Mutations in a minibinder against a 3-keto-disaccharide hydrolase domain-containing protein

The target is a 3-keto-disaccharide hydrolase domain-containing protein from Verrucomicrobiaceae.

Target sequence: MKWSLLLALIASPLMAEDLPVLAAPDFRLPLDASWKIAQGSYEPKDGVLVCAEKPENKHVAVLWHQVGWNTGVLECEFRLDGSKSFIVGCDGNTPEGLRHVGRFSLSPKQISIAEDSVKPSHILVKQAVDLKSGVWHKLRFEWKGDQISIQLNDQTLQAQHAFLAMPKTRSWIAVGGQTASIRALKISGKP

Starting binder sequence: MTKEEFKQFMKDNLPEYERKVEEARKAGGEAGARATMSAMSKEFRPKYEEFANSEDGKAIIKANQ

The predicted pose of the binder on its target:
Amino acid sequence: MKWSLLLALIASPLMAEDLPVLAAPDFRLPLDASWKIAQGSYEPKDGVLVCAEKPENKHVAVLWHQVGWNTGVLECEFRLDGSKSFIVGCDGNTPEGLRHVGRFSLSPKQISIAEDSVKPSHILVKQAVDLKSGVWHKLRFEWKGDQISIQLNDQTLQAQHAFLAMPKTRSWIAVGGQTASIRALKISGKP
Amino acid sequence: MTKEEFKQFMKDNLPEYERKVEEARKAGGEAGARATMSAMSKEFRPKYEEFANSEDGKAIIKANQ
């Protein structure tokens, strides 16, 4: 009998390491210097970050967390109150400069994961959803090497691509339209 | 490595990556595909690090600080 098969599975566990907390902003206080609003409006108010495009920008709202990592987790709750997109991604040192490596994109009817480092962007996986506006949704976004794993409420989505393993220099949250809200945001990661 | 060389590396390797992964999927299912993706990710990582440590890569990072 081949008893060694069980030992091989045990010998190579994916260890769940405690990742250092990189950010857990208190949305009762201003965002600290590790954050940059690249586009739009991101206003902390009463424990909630209120996110919206500014029409004059003619661009989705974008908030950068200017801390890099190779393995990272972003957790939050979010609510759509008019916004039709919510996107989490990372930038890295790509052939096109400091640009998108990959992203998780959400609309009320669809979620997807894409690889972005060589244009055109490549959708790796997509899945239908039905996200109600005006209620809080729970997101866990995990990026480990060449894999992105998503838990959105009770649904999951995962993608793998070798270009996703590129080192990440910053993470970002983008919101299309007016308005979305974020609370209980926590980013953990290691270089 | 220059920015142009890194761009060419990525452009050359994307179609080859996709081809090898699809071949592995046909031969060994999704598990075969994932193993190939992981192996090629490890193969590519030194190139990402080489560019990040290059003169061009450092200049891009500094320009964005």

Every structure and outcome here comes from computation rather than measurement.

1. In the starting design, which is the first reference, binder Phe6 rests against target Thr94 and Pro95, and binder Phe44 against target Ala162 and Phe163. How would you characterise the predicted impact of Phe6Thr + Phe44Val on the bound state? The modelled bound state is greatly destabilised. The variant cannot be placed reliably on the target. Replacing two aromatic rings with short side chains probably removes nonpolar contact, though neither mutation can be blamed individually.

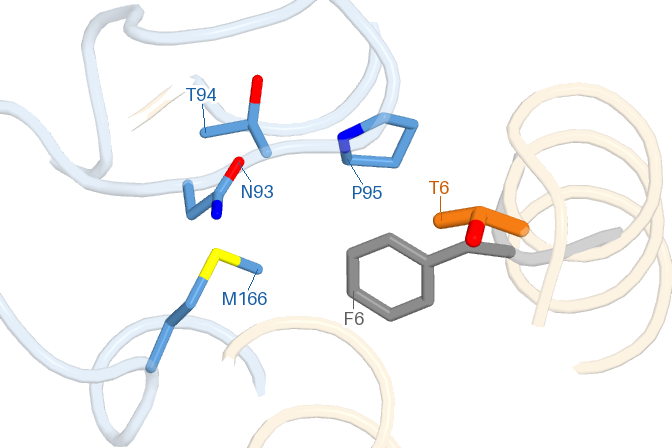
Phe6Thr is overlaid on the reference pose, with the old side chain gray, the new one orange, and target Asn93, Thr94, Pro95 and Met166 blue. Here and below, any dashes link polar atoms that lie close in one sampled model; only those that persist from model to model count as bonds in the text.

2. Binder Lys7 touches target Pro95 and forms a salt bridge with Glu96. Binder Tyr17 lies against target His161 and Ala162, hydrogen-bonding to the latter's backbone. Suppose Lys7Tyr + Tyr17Arg is swapped in: would that be a predicted upgrade for binding? No, it is a large predicted downgrade. No dependable binding arrangement emerges. The lost charge pair, the lost ring at position 17, or both could be responsible.

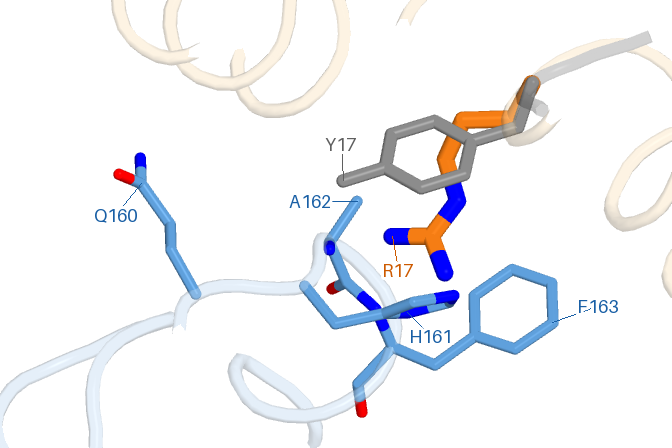
Tyr17Arg is overlaid on the reference pose beside target Gln160, His161, Ala162 and Phe163.

3. Leu14, in the binder's first helix, contacts target Val118 and Phe163. Does Leu14Asn bring about stronger predicted binding than the reference has? No, predicted binding weakens sharply. The binder's placement becomes uncertain, plausibly because a polar amide is a poor partner for two hydrophobic side chains.

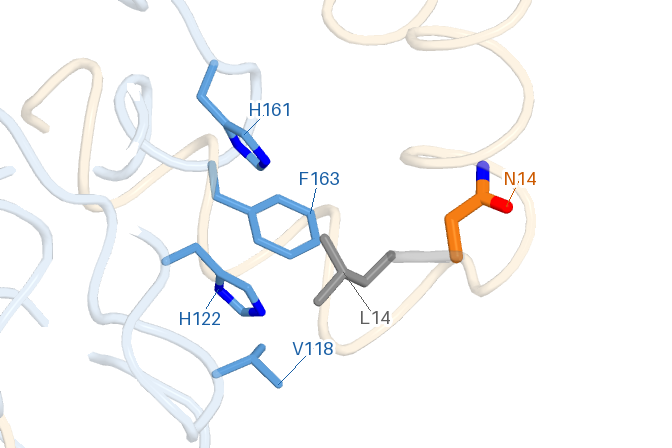
Leu14Asn is superimposed on the reference pose near target Val118, His122, His161 and Phe163.

4. Lys3, near the start of the binder's first helix, only grazes target Pro95 and Gly97. With Lys3Gln, is the binder expected to become less sticky toward the target? Yes, it is predicted to be far less sticky. Gln3 gains a hydrogen bond to the backbone of target Pro95, so direct contacts do not explain the loss. Lysine's positive charge may matter near the target's acidic Glu96.

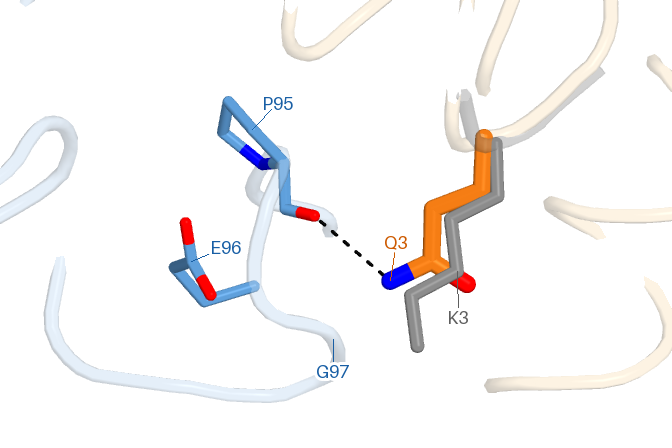
Lys3Gln is shown with target Pro95, Glu96 and Gly97.

5. Phe9, also in the binder's first helix, makes no lasting contact with the target. What is the predicted impact of Phe9Trp on the bound state? The modelled bound state is stabilised, and this variant becomes the reference. Trp9 has no consistent target partner either. Elsewhere, binder Lys7 gains close contact with target Glu96 and binder Ser41 gains a hydrogen bond to target Asp146, while binder Leu14 loses touch with target Val118. The larger ring may act indirectly, by adjusting how the helices sit.

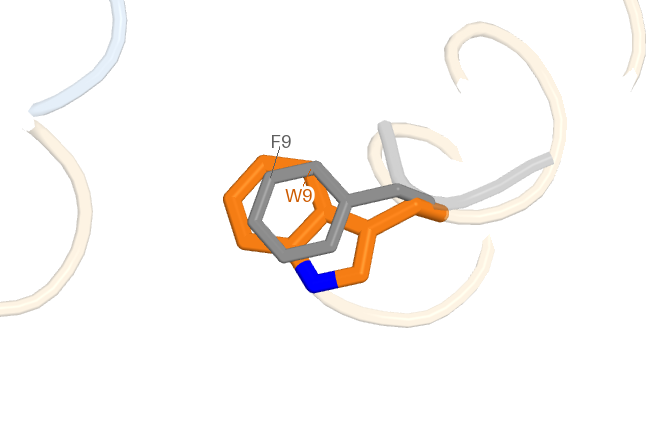
Phe9Trp is shown with no target residue close enough to draw.

6. Binder Lys3 brushes target Pro95, while Phe44, in the binder's second helix, meets target Ala162 and Phe163. Would swapping in Lys3Met + Phe44Tyr be a predicted upgrade for binding? No, the prediction is a severe downgrade. The complex is too uncertain for new contacts to be read. Losing the charge at position 3 could hurt, as could adding a hydroxyl at a nonpolar patch, but this pair does not separate the two.

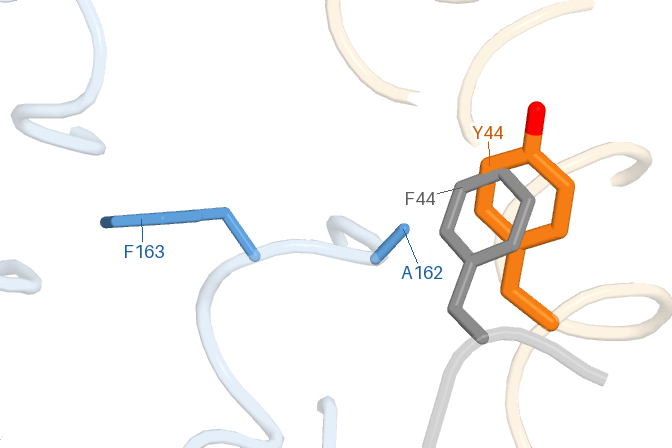
Phe44Tyr is shown beside target Ala162 and Phe163.

7. Phe51, in the binder's second helix, leans on target Asn93. Does Phe51Glu give stronger computed binding than the reference? No, computed binding is much weaker. No trustworthy bound arrangement is found. Glutamate probably fails to replace the ring's flat contact surface, and its charge may be costly to shield from water against this loop.

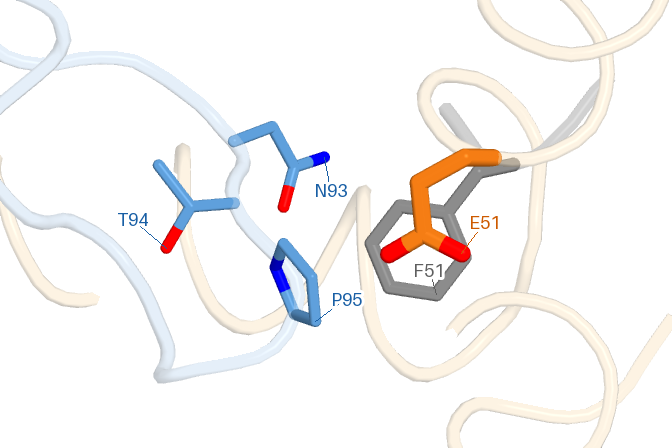
Phe51Glu is overlaid on the reference pose near target Asn93, Thr94 and Pro95.

8. Binder Tyr48, in the same helix, hydrogen-bonds to the backbone of target Ala162 and nestles against target Phe163, Ala165, Met166 and Pro167. Is the Tyr48Arg variant predicted to be less sticky? Yes, its expected grip is far weaker. The binder no longer docks convincingly. Arginine can donate hydrogen bonds, but its flexible, charged side chain probably suits this largely nonpolar surface much less than tyrosine's ring does.

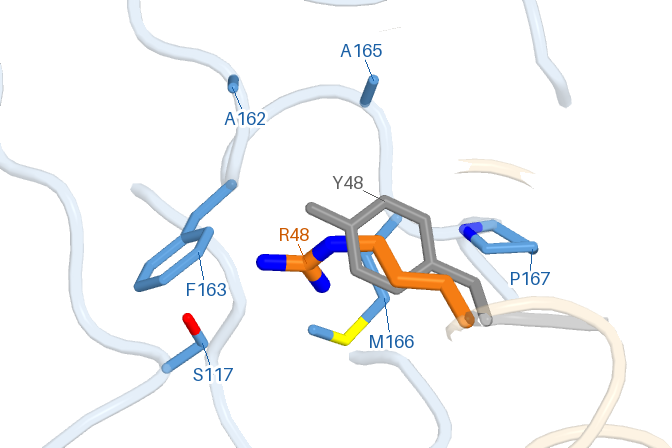
Tyr48Arg is superimposed on the reference pose among target Ala162, Phe163, Ala165, Met166 and Pro167.

9. Binder Lys3 makes only glancing contact with target Pro95. How would you characterise the predicted effect of Lys3Glu on the bound state? The modelled bound state is strongly destabilised. Its geometry is unresolved, but glutamate could repel target Glu96. Together with Lys3Gln, this suggests that a positive charge here contributes more than the light contact implies.

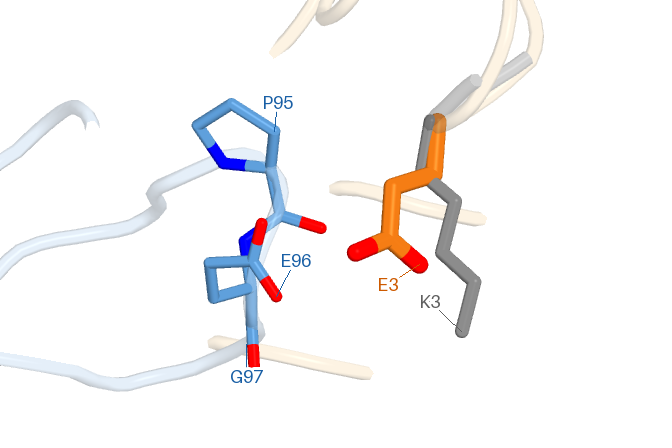
Lys3Glu is overlaid on the reference pose beside target Pro95, Glu96 and Gly97.

10. Binder Lys3 skims target Pro95, and Arg34, in the binder's second helix, just reaches target Gln160. Suppose Lys3His + Arg34Tyr is introduced: is that an upgrade for predicted binding? No, predicted binding takes a large step down. No reliable contacts can be assigned. Replacing lysine with a mostly neutral histidine fits the earlier losses at position 3, so the effect of Arg34Tyr itself is unknown.

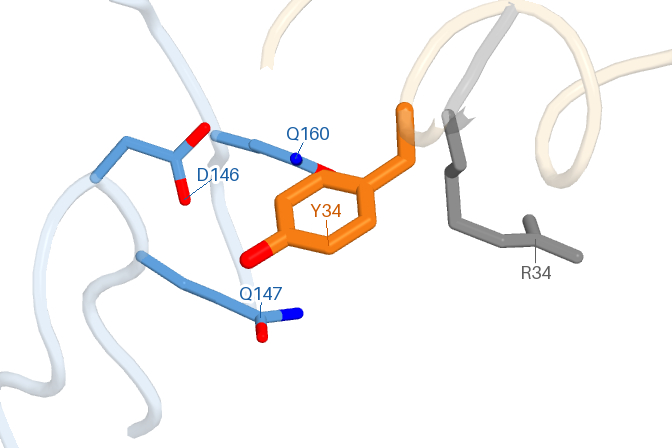
Arg34Tyr is overlaid on the reference pose near target Asp146, Gln147 and Gln160.

11. Binder Tyr17 contacts target His161 and Ala162 and hydrogen-bonds to the Ala162 backbone. Does Tyr17Arg alone bring about stronger predicted binding? No, predicted binding weakens greatly. The binder's position is again uncertain, this time without an accompanying mutation. The likely reason is that tyrosine both covers this stretch of the target and holds a hydroxyl in place for its backbone, a combination arginine cannot reproduce.

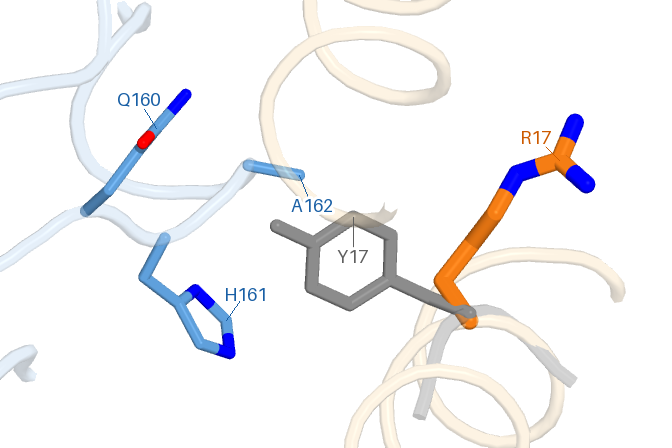
Tyr17Arg is shown with target Gln160, His161 and Ala162.

12. In the reference, binder Phe6 sits against target Pro95, and binder Phe51 against target Asn93. With Phe6Leu + Phe51His, is the binder expected to become less sticky? No, it is predicted to become stickier, and both mutations join Trp9 in the new reference. Leu6 keeps the Pro95 contact, while His51 keeps the Asn93 contact and adds a hydrogen bond to it. The backbone of binder Arg34 also gains a hydrogen bond to target Gln160, and binder Lys7 loses its added close contact with target Glu96. Histidine may suit position 51 because, unlike glutamate, it brings polarity while retaining a ring, although neither mutation is tested alone.

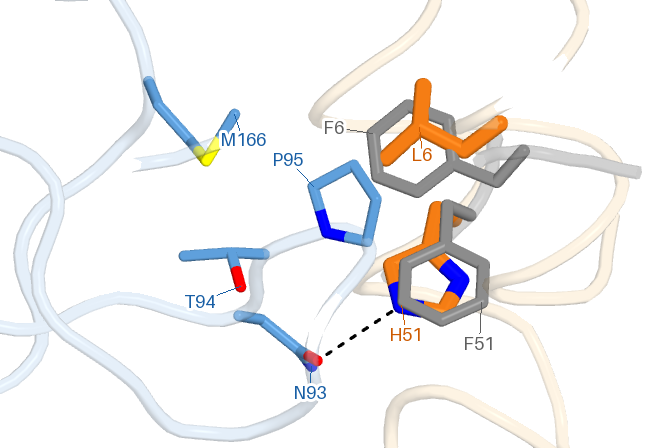
Phe6Leu + Phe51His is shown with target Asn93, Thr94, Pro95 and Met166.

13. Glu4, in the binder's first helix, has no regular partner on the target. What does Glu4Lys do to the predicted bound state? The modelled bound state is essentially unaltered, and the reference keeps Glu4. Lys4 forms no lasting contact either, which suggests that any benefit of positive charge at this end of the helix depends on its exact position.

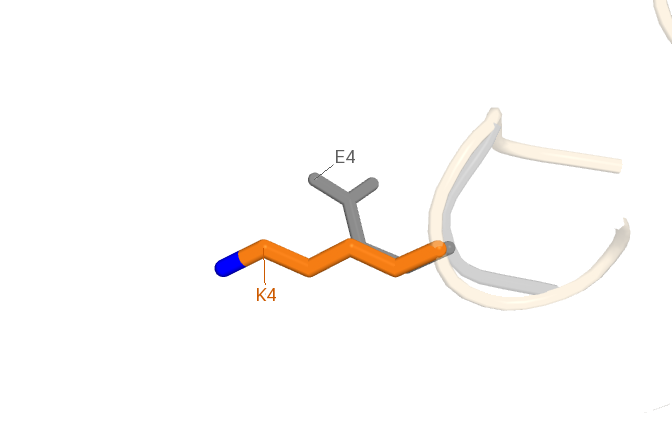
Glu4Lys is shown with no target residue near enough to include.

14. In the binder's second helix, Gly32 has no persistent target contact, while Arg45 hydrogen-bonds to target Asn70 and the backbone of target Ala165. Would Gly32Ala + Arg45Leu be a predicted upgrade for binding? No, the prediction is more of a wash, and neither mutation is kept. Ala32 gains no target partner, and Leu45 trades the hydrogen bonds for contact with target Pro167. Nonpolar contact may offset the lost bonds, though a contribution from Ala32 cannot be excluded.

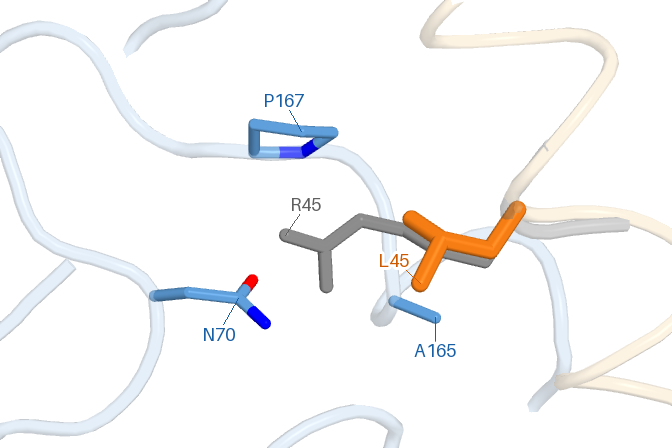
Arg45Leu is shown with target Asn70, Ala165 and Pro167.

15. Also in the second helix, binder Met37 lies against target Gln160, while binder Pro46 makes no sustained target contact. Does Met37Lys + Pro46Lys bring about stronger predicted binding than the reference has? Yes, stronger binding is predicted, and this variant becomes the reference. Lys37 preserves the contact with Gln160 and adds a hydrogen bond to its backbone, while Lys46 has no regular target partner. The new bond may help, as may removing a proline from a helix, but their shares cannot be separated.

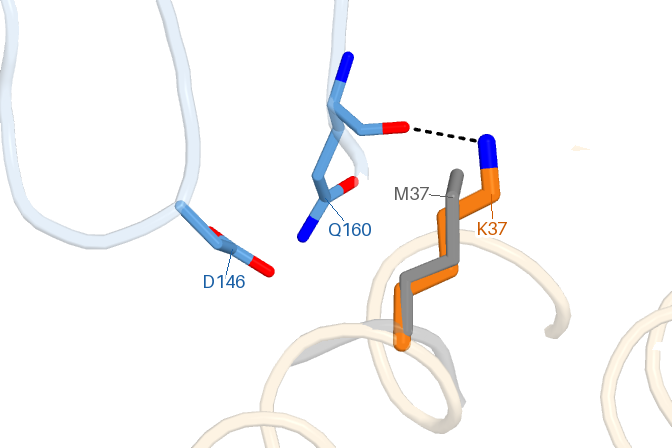
Met37Lys is shown beside target Asp146 and Gln160.

The best design overall carries Phe6Leu + Phe9Trp + Met37Lys + Pro46Lys + Phe51His. Its predicted binding is far better than that of the starting design, and its interface is modelled with confidence.

Final binder sequence: MTKEELKQWMKDNLPEYERKVEEARKAGGEAGARATKSAMSKEFRKKYEEHANSEDGKAIIKANQ

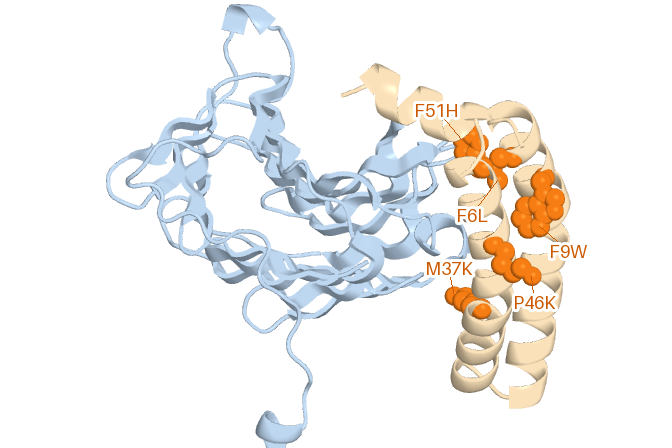
The whole final complex is shown with the target pale blue, the binder pale orange and the side chains that differ from the start as orange spheres.

The predictions favor a binder that covers two target regions. Along target His161 to Pro167, they favor tyrosines at binder positions 17 and 48, each combining ring contact with a hydrogen bond to the Ala162 backbone, and a hydrophobic Leu14 against target Phe163. Binder Phe44 shares this patch, though it is changed only in paired mutations. At nearby target Gln160, a long hydrogen-bond donor such as binder Lys37 appears to fit.

Along the target loop from Asn93 to Gly97, the predictions favor lysine at binder position 3, a hydrophobic leucine or phenylalanine at 6, and a ring at 51, where histidine also hydrogen-bonds. Binder Lys7 retains its salt bridge to target Glu96. Binder Met10 spans both regions, and Ile60, Ile61 and Asn64 in the third helix extend the interface, but their importance is untested. Away from the contact surface, tryptophan is favored at binder position 9.

The predictions argue against arginine in place of either interface tyrosine, asparagine at 14, glutamate at 51, and removing or reversing the charge at 3, even though that lysine touches so little of the target.